Q: The starting design is a 72-residue minibinder against L-2-amino-thiazoline-4-carboxylic acid hydrolase from Eubacteriales.

Target sequence: MAIQNEPKIKDDKVTNCLRSAIEQRAEWFYLMNDEAAKLGHDWEEYCRPAIFRCGCFRGDEMLENFEDKSDLKELAEYFMNHPNAKVFEKEIIESTDDVLIQHFFHCPLVAGWQKMTDDEELIAKMCDVAMDGDRGMFSRIPGVDFILEGTVAEGKPYCRLILKKNKEEKSEE

Starting binder: QNFYDLMDEIEDAAEDGDNSEELDDLMDQFRAQYGPYFGMNDEDLFEAMKQLLKNPPDNFDEFLQFMAMFLF

Predicted complex (target, then binder):
Amino acid sequence: MAIQNEPKIKDDKVTNCLRSAIEQRAEWFYLMNDEAAKLGHDWEEYCRPAIFRCGCFRGDEMLENFEDKSDLKELAEYFMNHPNAKVFEKEIIESTDDVLIQHFFHCPLVAGWQKMTDDEELIAKMCDVAMDGDRGMFSRIPGVDFILEGTVAEGKPYCRLILKKNKEEKSEE
Amino acid sequence: QNFYDLMDEIEDAAEDGDNSEELDDLMDQFRAQYGPYFGMNDEDLFEAMKQLLKNPPDNFDEFLQFMAMFLF
């Protein structure tokens, strides 16, 4: 299906400036990897572990401010207070002690890539590689599995991100 | 305080020519509440942003563009 990535919020200067910075990072991502491919490098092979490591650094930094690093409700508050909540047009779909489900209705990374290429299969690949940042970040949360159930880059109406307590970490609490 | 509401207050204070004390207070609040989201905990960096906000014209737009480079 064709990518649909039009944001609902279009007239806010602060949101637009924050999106522009993220779009520029997406443009760099595309251009560096396009040049790497011309030199015969498989950019996915090094981008995935690098982006995963970056995610781990961001996750550790994020969790230093948490009272309980495994508390999904504290995590939901963190994400909804983050300036990116408006940038990505995030919505909390479910927030319980055991599960956090978010939908993102706009992706400025995809918007940046759409400026660079019409190749929607490539955009979907770049999105999945960039999700290694989220995979790294969420790998830092004790006892939580991360599940990605479709993205805007795949032609879905939203990105669906699920954080779920695994059975072995669920206790009496 | 909501981030976007705080940005509106900073913009309004930056447009008023004699609001140095209010800008300092708002930027201290910004540092405390939102600095971690931008990976900003360097005191010298925040003092530089306070000075940028006190130098019209276009001071808020320049502050916003500078700050946006740190959002990850």

How does it sit?

A: Its first helix meets target Val14, Thr15, Pro83 and Lys86, while its second rests on target Tyr78 and Asn81 through Pro83. The fourth helix and tail cover target Cys17 and Leu18, and binder Glu11 and Asp61 form salt bridges with target Lys13. All structures and binding effects here are computed, not measured.

Q: What does M69Q/F72Q do?

A: Binder Met69 has no steady contact, and Phe72 only grazes target Arg25, His82 and Asn84. The variant ranks better and becomes the working design. Gln69 brushes target Ala21 and Gln24, while Gln72 rests against target Arg58 and forms a backbone hydrogen bond to it. Polar side chains may suit this edge better than underused hydrophobic ones, though neither substitution is isolated.

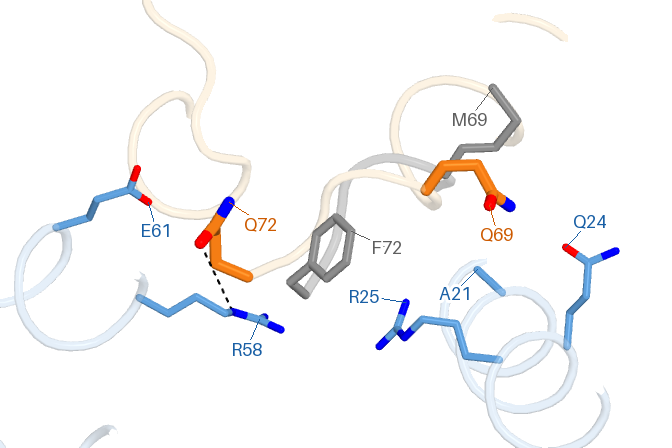
M69Q/F72Q near target Ala21, Gln24, Arg25 and Arg58, with old side chains gray, new ones orange and target residues blue. Only one of the repeated predictions is pictured each time, with dashes for its possible hydrogen bonds; the text follows the consensus of the predictions, so the two can differ.

Q: And D16N/Y37F?

A: Binder Asp16 lies off the interface, while Tyr37 nestles against target Tyr78, Asn81, His82 and Pro83. Computed binding goes down sharply. Phe37 keeps those neighbors and Asn16 finds none, but binder Leu71 loses target His82. The tyrosine hydroxyl may matter, although the lost charge at position 16 could contribute.

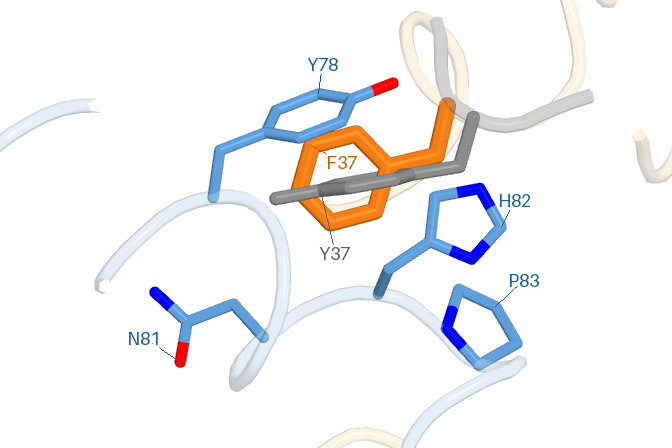
Y37F beside target Tyr78, Asn81, His82 and Pro83.

Q: How about M7I/Y37I/Q69G?

A: Binder Met7 touches target Val14, Tyr37 covers the patch around target His82, and Gln69 skims target Ala21 and Gln24. This variant ranks far worse, with no reliable bound structure. Losing the aromatic ring or putting flexible glycine in a helix could each be responsible.

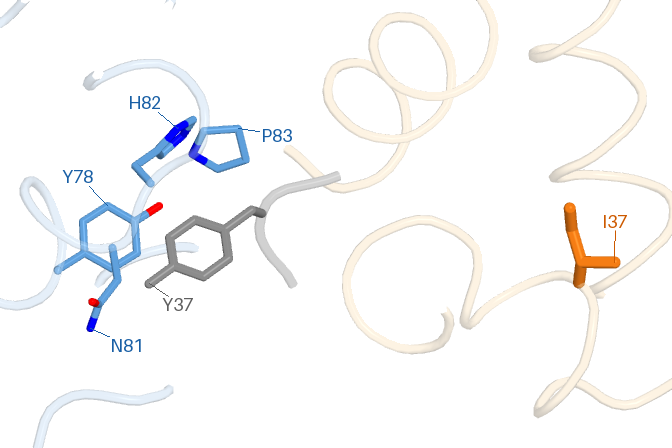
Y37I overlaid on the earlier design's pose, with target Tyr78, Asn81, His82 and Pro83.

Q: What happens with Y34I/F60H/L64I?

A: Binder Tyr34 grazes target Asn81. Phe60 and Leu64 both contact target Lys13 and Val14, and Leu64 also reaches target Cys17. The combination greatly underperforms in silico and cannot be placed with confidence. A more polar ring and a differently branched side chain may spoil the fit around target Val14.

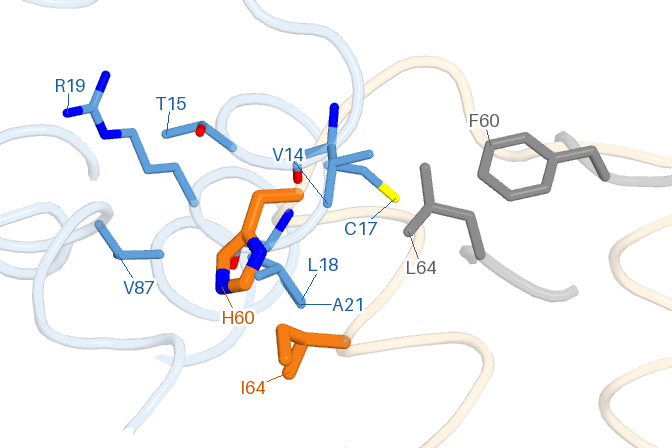
F60H/L64I superimposed on the earlier design's pose, near target Val14, Cys17 and Leu18.

Q: And P36Q/A48S/Q65F?

A: Binder Pro36 lightly touches target Asn65, Ala48 has no steady partner, and Gln65 leans on target Cys17. Computed binding goes up, making this the working design. Gln36 lies against target Tyr78, Ser48 remains uninvolved, Phe65 only brushes target Cys17, and binder Tyr4 gains target Leu18. Replacing proline may relax the second helix, but the credit cannot be divided.

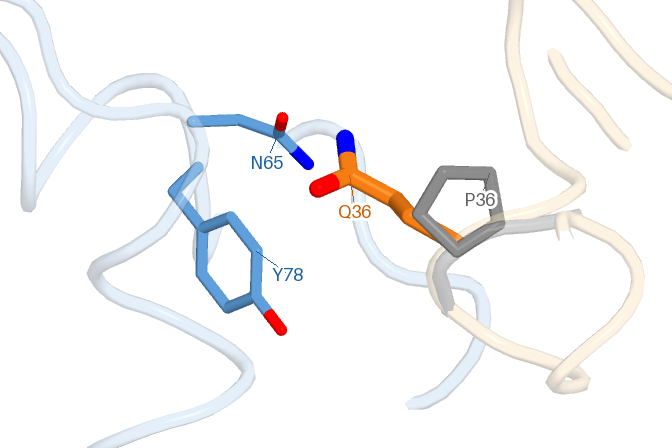
P36Q with target Asn65 and Tyr78.

Q: What comes of F3Y/Y4Q/L71F?

A: Binder Phe3 contacts target Val14 and Pro83, and Leu71 contacts target Leu18, His82 and Pro83. Tyr4 spans target Val14, Thr15, Leu18 and Lys86 and hydrogen-bonds to the target's Pro83 backbone. The variant ranks far worse. Tyr3 takes over that bond, Gln4 shifts to target Asp12 and Val14, and Phe71 adds target Asn84. Meanwhile binder Ala68 loses target Leu18, and binder Tyr37 loses a hydrogen bond that the working design makes to the target's Tyr78 backbone. The new contacts apparently cannot make up for the disturbed ones.

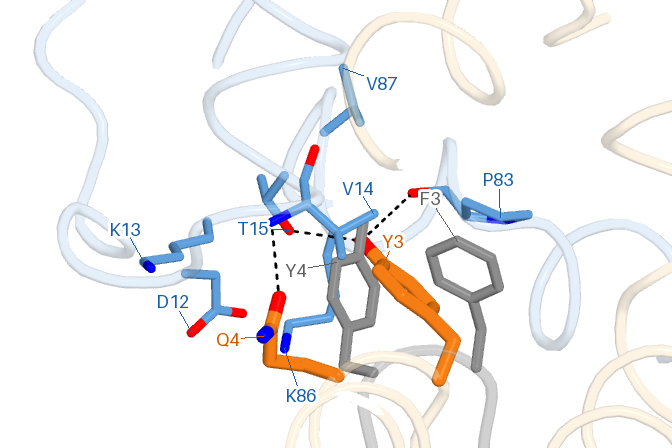
F3Y/Y4Q among target Asp12, Val14, Thr15, Pro83 and Lys86.

Q: What about Y4Q/Q36T/D61Q?

A: Binder Tyr4 bridges the target's Val14 and Pro83 regions, Gln36 touches target Tyr78, and Asp61 pairs with target Lys13. The set is predicted to diminish binding greatly. Gln4 retains only target Lys86, while Thr36 and Gln61 merely graze target Asn65 and Lys13, respectively. Binder Gln72 gains a hydrogen bond to target Glu61, but losing both ring and salt bridge probably outweighs it.

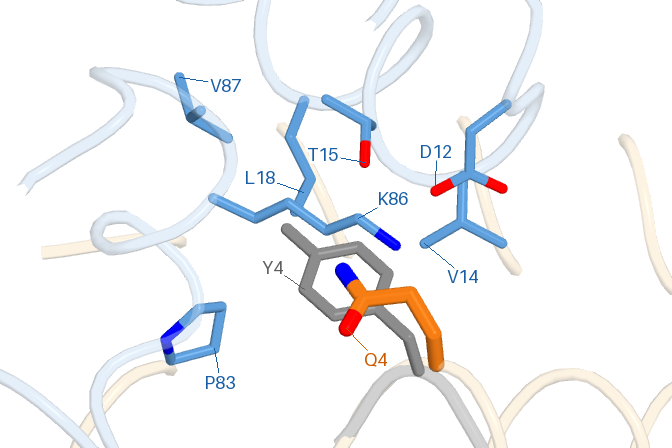
Y4Q with target Val14, Thr15, Leu18, Pro83 and Lys86.

Q: And E11R/L64Q/L71Y?

A: Binder Glu11 pairs with target Lys13, while Leu64 and Leu71 cover a strip including target Val14, Cys17 and Leu18. Computed binding goes down steeply, and no dependable pose emerges. Arginine may repel the lysine, glutamine may be too polar for the strip, and tyrosine too bulky.

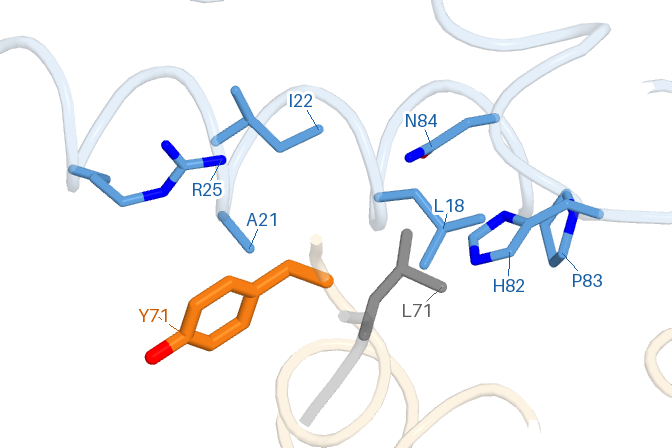
L71Y near target Leu18, His82, Pro83 and Asn84.

Q: How does F3V/Y37N/L64V fare?

A: Binder Phe3 touches target Val14 and Pro83, Tyr37 holds the patch at target Tyr78, and Leu64 meets target Lys13, Val14 and Cys17. It ranks far worse, and its placement is uncertain. All three side chains shrink, plausibly leaving too little surface to grip the target.

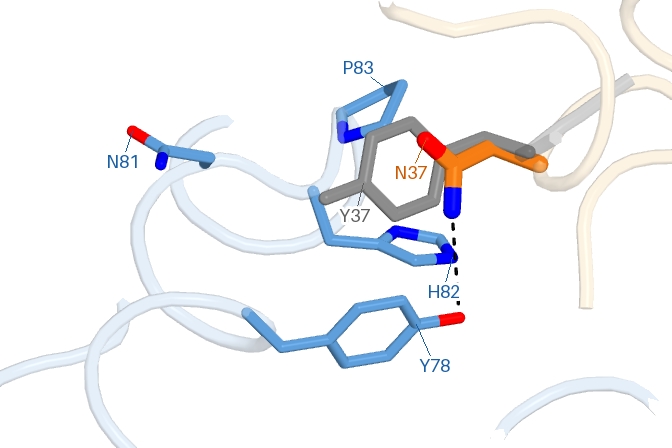
Y37N alongside target Tyr78, Asn81, His82 and Pro83.

Q: What of F30L/Q36D/M40L?

A: Of these binder residues, only Gln36 has a steady partner, target Tyr78. Computed binding is essentially unchanged, so the working design stays. Asp36 hydrogen-bonds to target Asn65 instead, and neither leucine engages the target. One contact may replace another, or opposing effects may cancel.

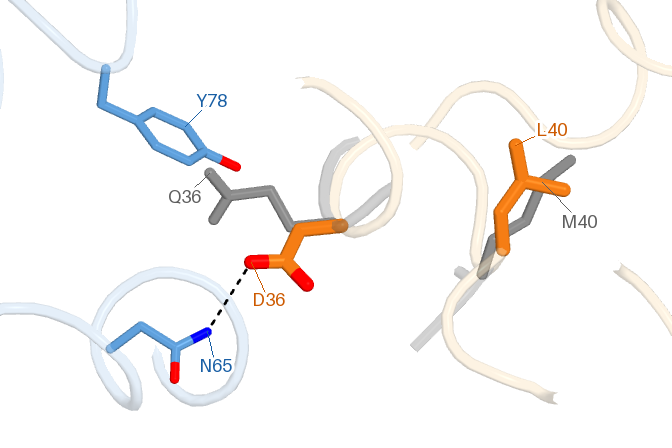
Q36D/M40L with target Asn65 and Tyr78.

Q: And Y4F/N41G/A68V?

A: Binder Tyr4 hydrogen-bonds to the target's Pro83 backbone, Asn41 skims target Asn65, and Ala68 sits against target Cys17 and Leu18. The variant underperforms in silico by a wide margin. Phe4 keeps the ring contacts but lacks the hydrogen bond, and Gly41 has no steady partner. Val68 keeps both neighbors, yet binder Leu71 loses target Leu18. The missing hydroxyl and crowding by valine are both plausible causes.

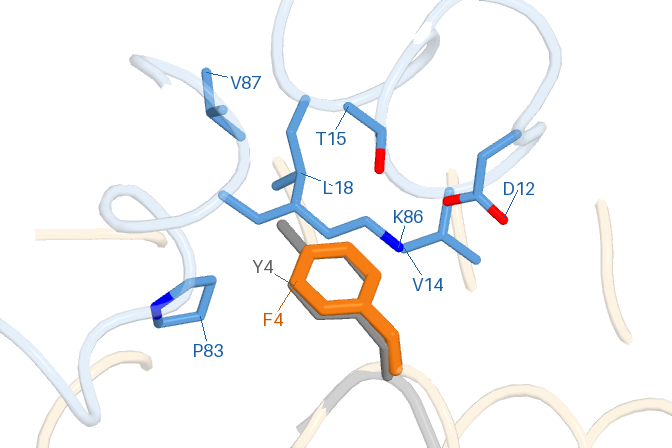
Y4F amid target Val14, Thr15, Leu18, Pro83 and Lys86.

Q: What does Q36P/Y37F/Q72F give?

A: Binder Gln36 touches target Tyr78, Tyr37 hydrogen-bonds to that residue's backbone, and Gln72 now makes a backbone hydrogen bond to target His82. It ranks far worse. Pro36 only grazes target Asn65, Phe37 keeps its packing without the hydrogen bond, and Phe72 adds target Arg58 and Glu61. The hydroxyl again looks important, though two earlier substitutions are also reversed.

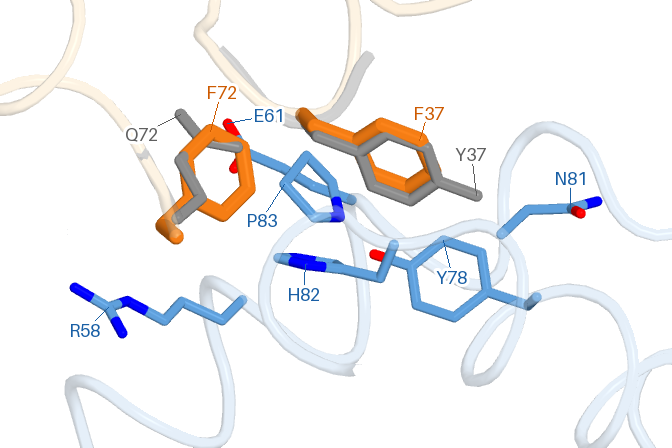
Y37F/Q72F with target Arg58, Glu61, Tyr78 and His82.

Q: And Y4I alone?

A: Binder Tyr4 touches target Val14, Thr15, Leu18 and Lys86 and bonds to the target's Pro83 backbone. This substitution is predicted to diminish binding severely. Ile4 reaches only target Val14. Hydrophobicity alone seems insufficient where tyrosine offers reach, a flat ring and a hydrogen-bond donor.

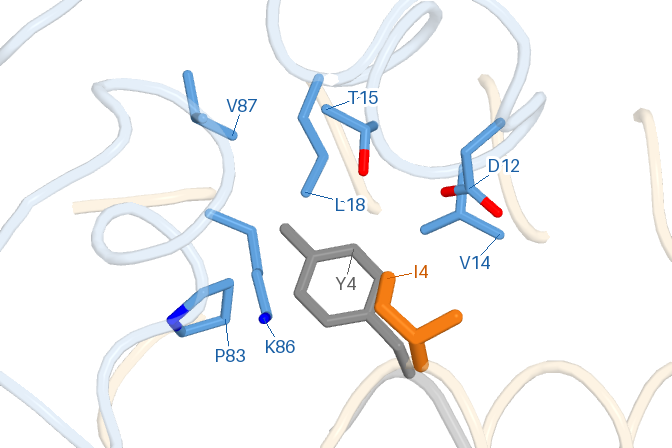
Y4I beside target Val14, Thr15, Leu18, Pro83 and Lys86.

Q: How about F46V/Q72F?

A: Binder Phe46 has no steady target contact, and Gln72 has its backbone bond to target His82. Computed binding goes down. Phe72 keeps that bond and adds target Arg58, Val46 stays off the interface, and binder Tyr4 loses target Leu18. The tail may prefer a polar residue, or the smaller valine may loosen the binder's fold.

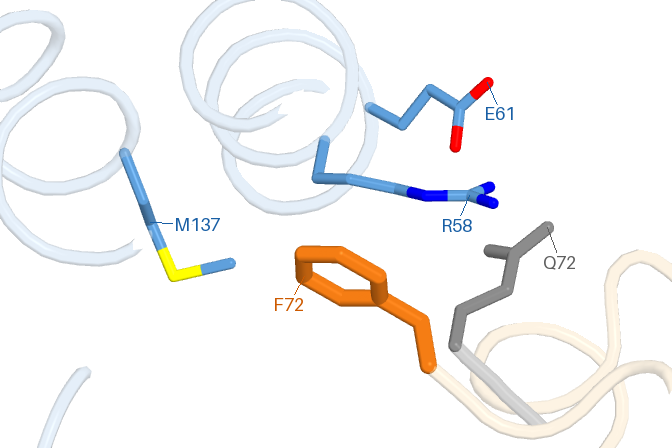
Q72F near target Arg58, Glu61 and Met137.

Q: And Y34N/Q72I?

A: Binder Tyr34 just reaches target Asn81, while Gln72 bonds to target His82. The pair ranks far worse. Ile72 keeps the backbone bond and touches target Arg58, Asn34 has no steady partner, and binder Tyr37 loses its hydrogen bond to target Tyr78. Binder Tyr34 may help position Tyr37, although isoleucine could share the blame.

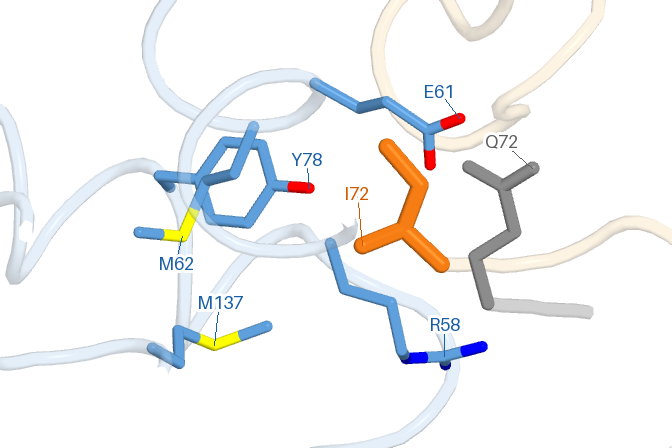
Q72I with target Arg58, Glu61, Met62 and Tyr78.

Q: What happens with F38Y/L71E?

A: Binder Phe38 rests on target Pro83, and Leu71 on target Leu18, His82 and Pro83. The variant heavily underperforms in silico, leaving no trustworthy pose. Burying a charge and an extra hydroxyl against this largely nonpolar surface is probably costly.

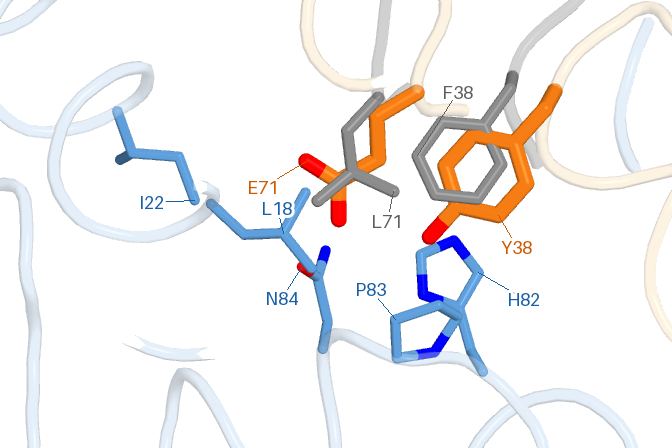
F38Y/L71E around target Leu18, Ile22, His82 and Pro83.

Q: And F30L alone?

A: Binder Phe30 makes no steady target contact. The substitution is predicted to boost binding and joins the working design. Leu30 also stays off the target, but binder Phe38 gains target Leu18, so internal repacking may be the reason. This suggests that Q36D, M40L or both offset the benefit earlier.

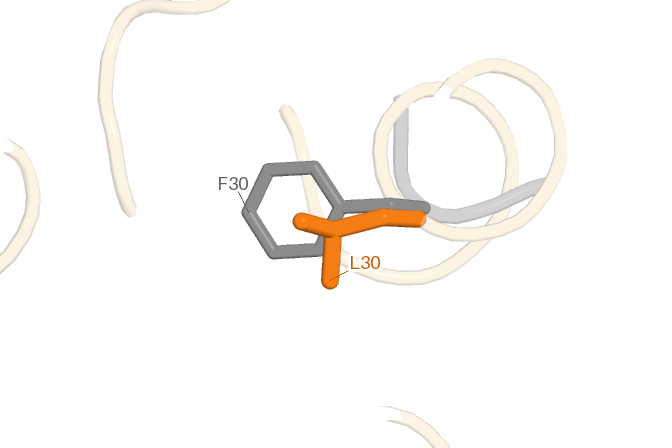
F30L, with no target residue close enough to draw.

Q: What about F60H alone?

A: Binder Phe60 lies against target Val14. Computed binding goes down sharply, and no convincing complex forms. With no contacts to inspect the cause is uncertain, but polar histidine may disrupt both this hydrophobic contact and the binder's own packing.

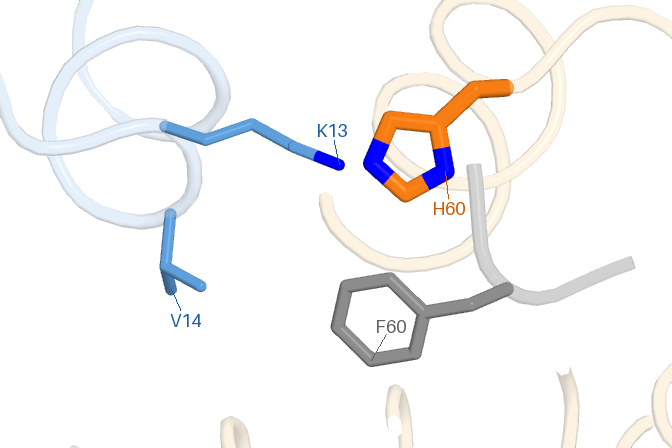
F60H laid onto the earlier design's pose, beside target Lys13 and Val14.

Q: Which design is best overall?

A: The one carrying F30L/P36Q/A48S/Q65F/M69Q/F72Q. It ranks far better than the start, and its interface is confidently predicted.

Its sequence: QNFYDLMDEIEDAAEDGDNSEELDDLMDQLRAQYGQYFGMNDEDLFESMKQLLKNPPDNFDEFLFFMAQFLQ

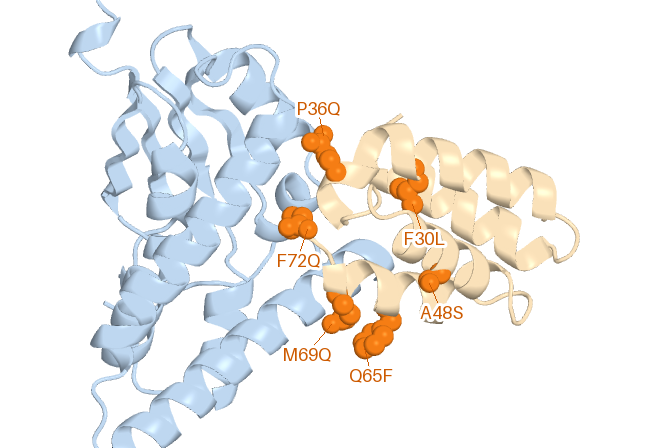
The final complex, with the target pale blue, the binder pale orange and side chains that differ from the start as orange spheres.

Q: What does this target want from a binder?

A: The predictions favor tyrosines at binder positions 4 and 37, whose rings pack broadly while they hydrogen-bond to the backbones of target Pro83 and Tyr78, respectively. They also favor nonpolar cover over target Val14, Cys17, Leu18 and Pro83, supplied by binder Phe3, Met7, Phe38, Phe60, Leu64, Ala68 and Leu71, with Leu30 behind the interface.

The favored rim is polar. Binder Glu11 and Asp61 pair with target Lys13, while binder Gln36 and Gln72 hydrogen-bond to target Asn65 and Arg58, respectively. The predictions argue against replacing either tyrosine, making the nonpolar patch polar, resizing its side chains or removing those acids. The evidence is clearest for binder Tyr4 and Phe60, since the other warnings rest on combined substitutions.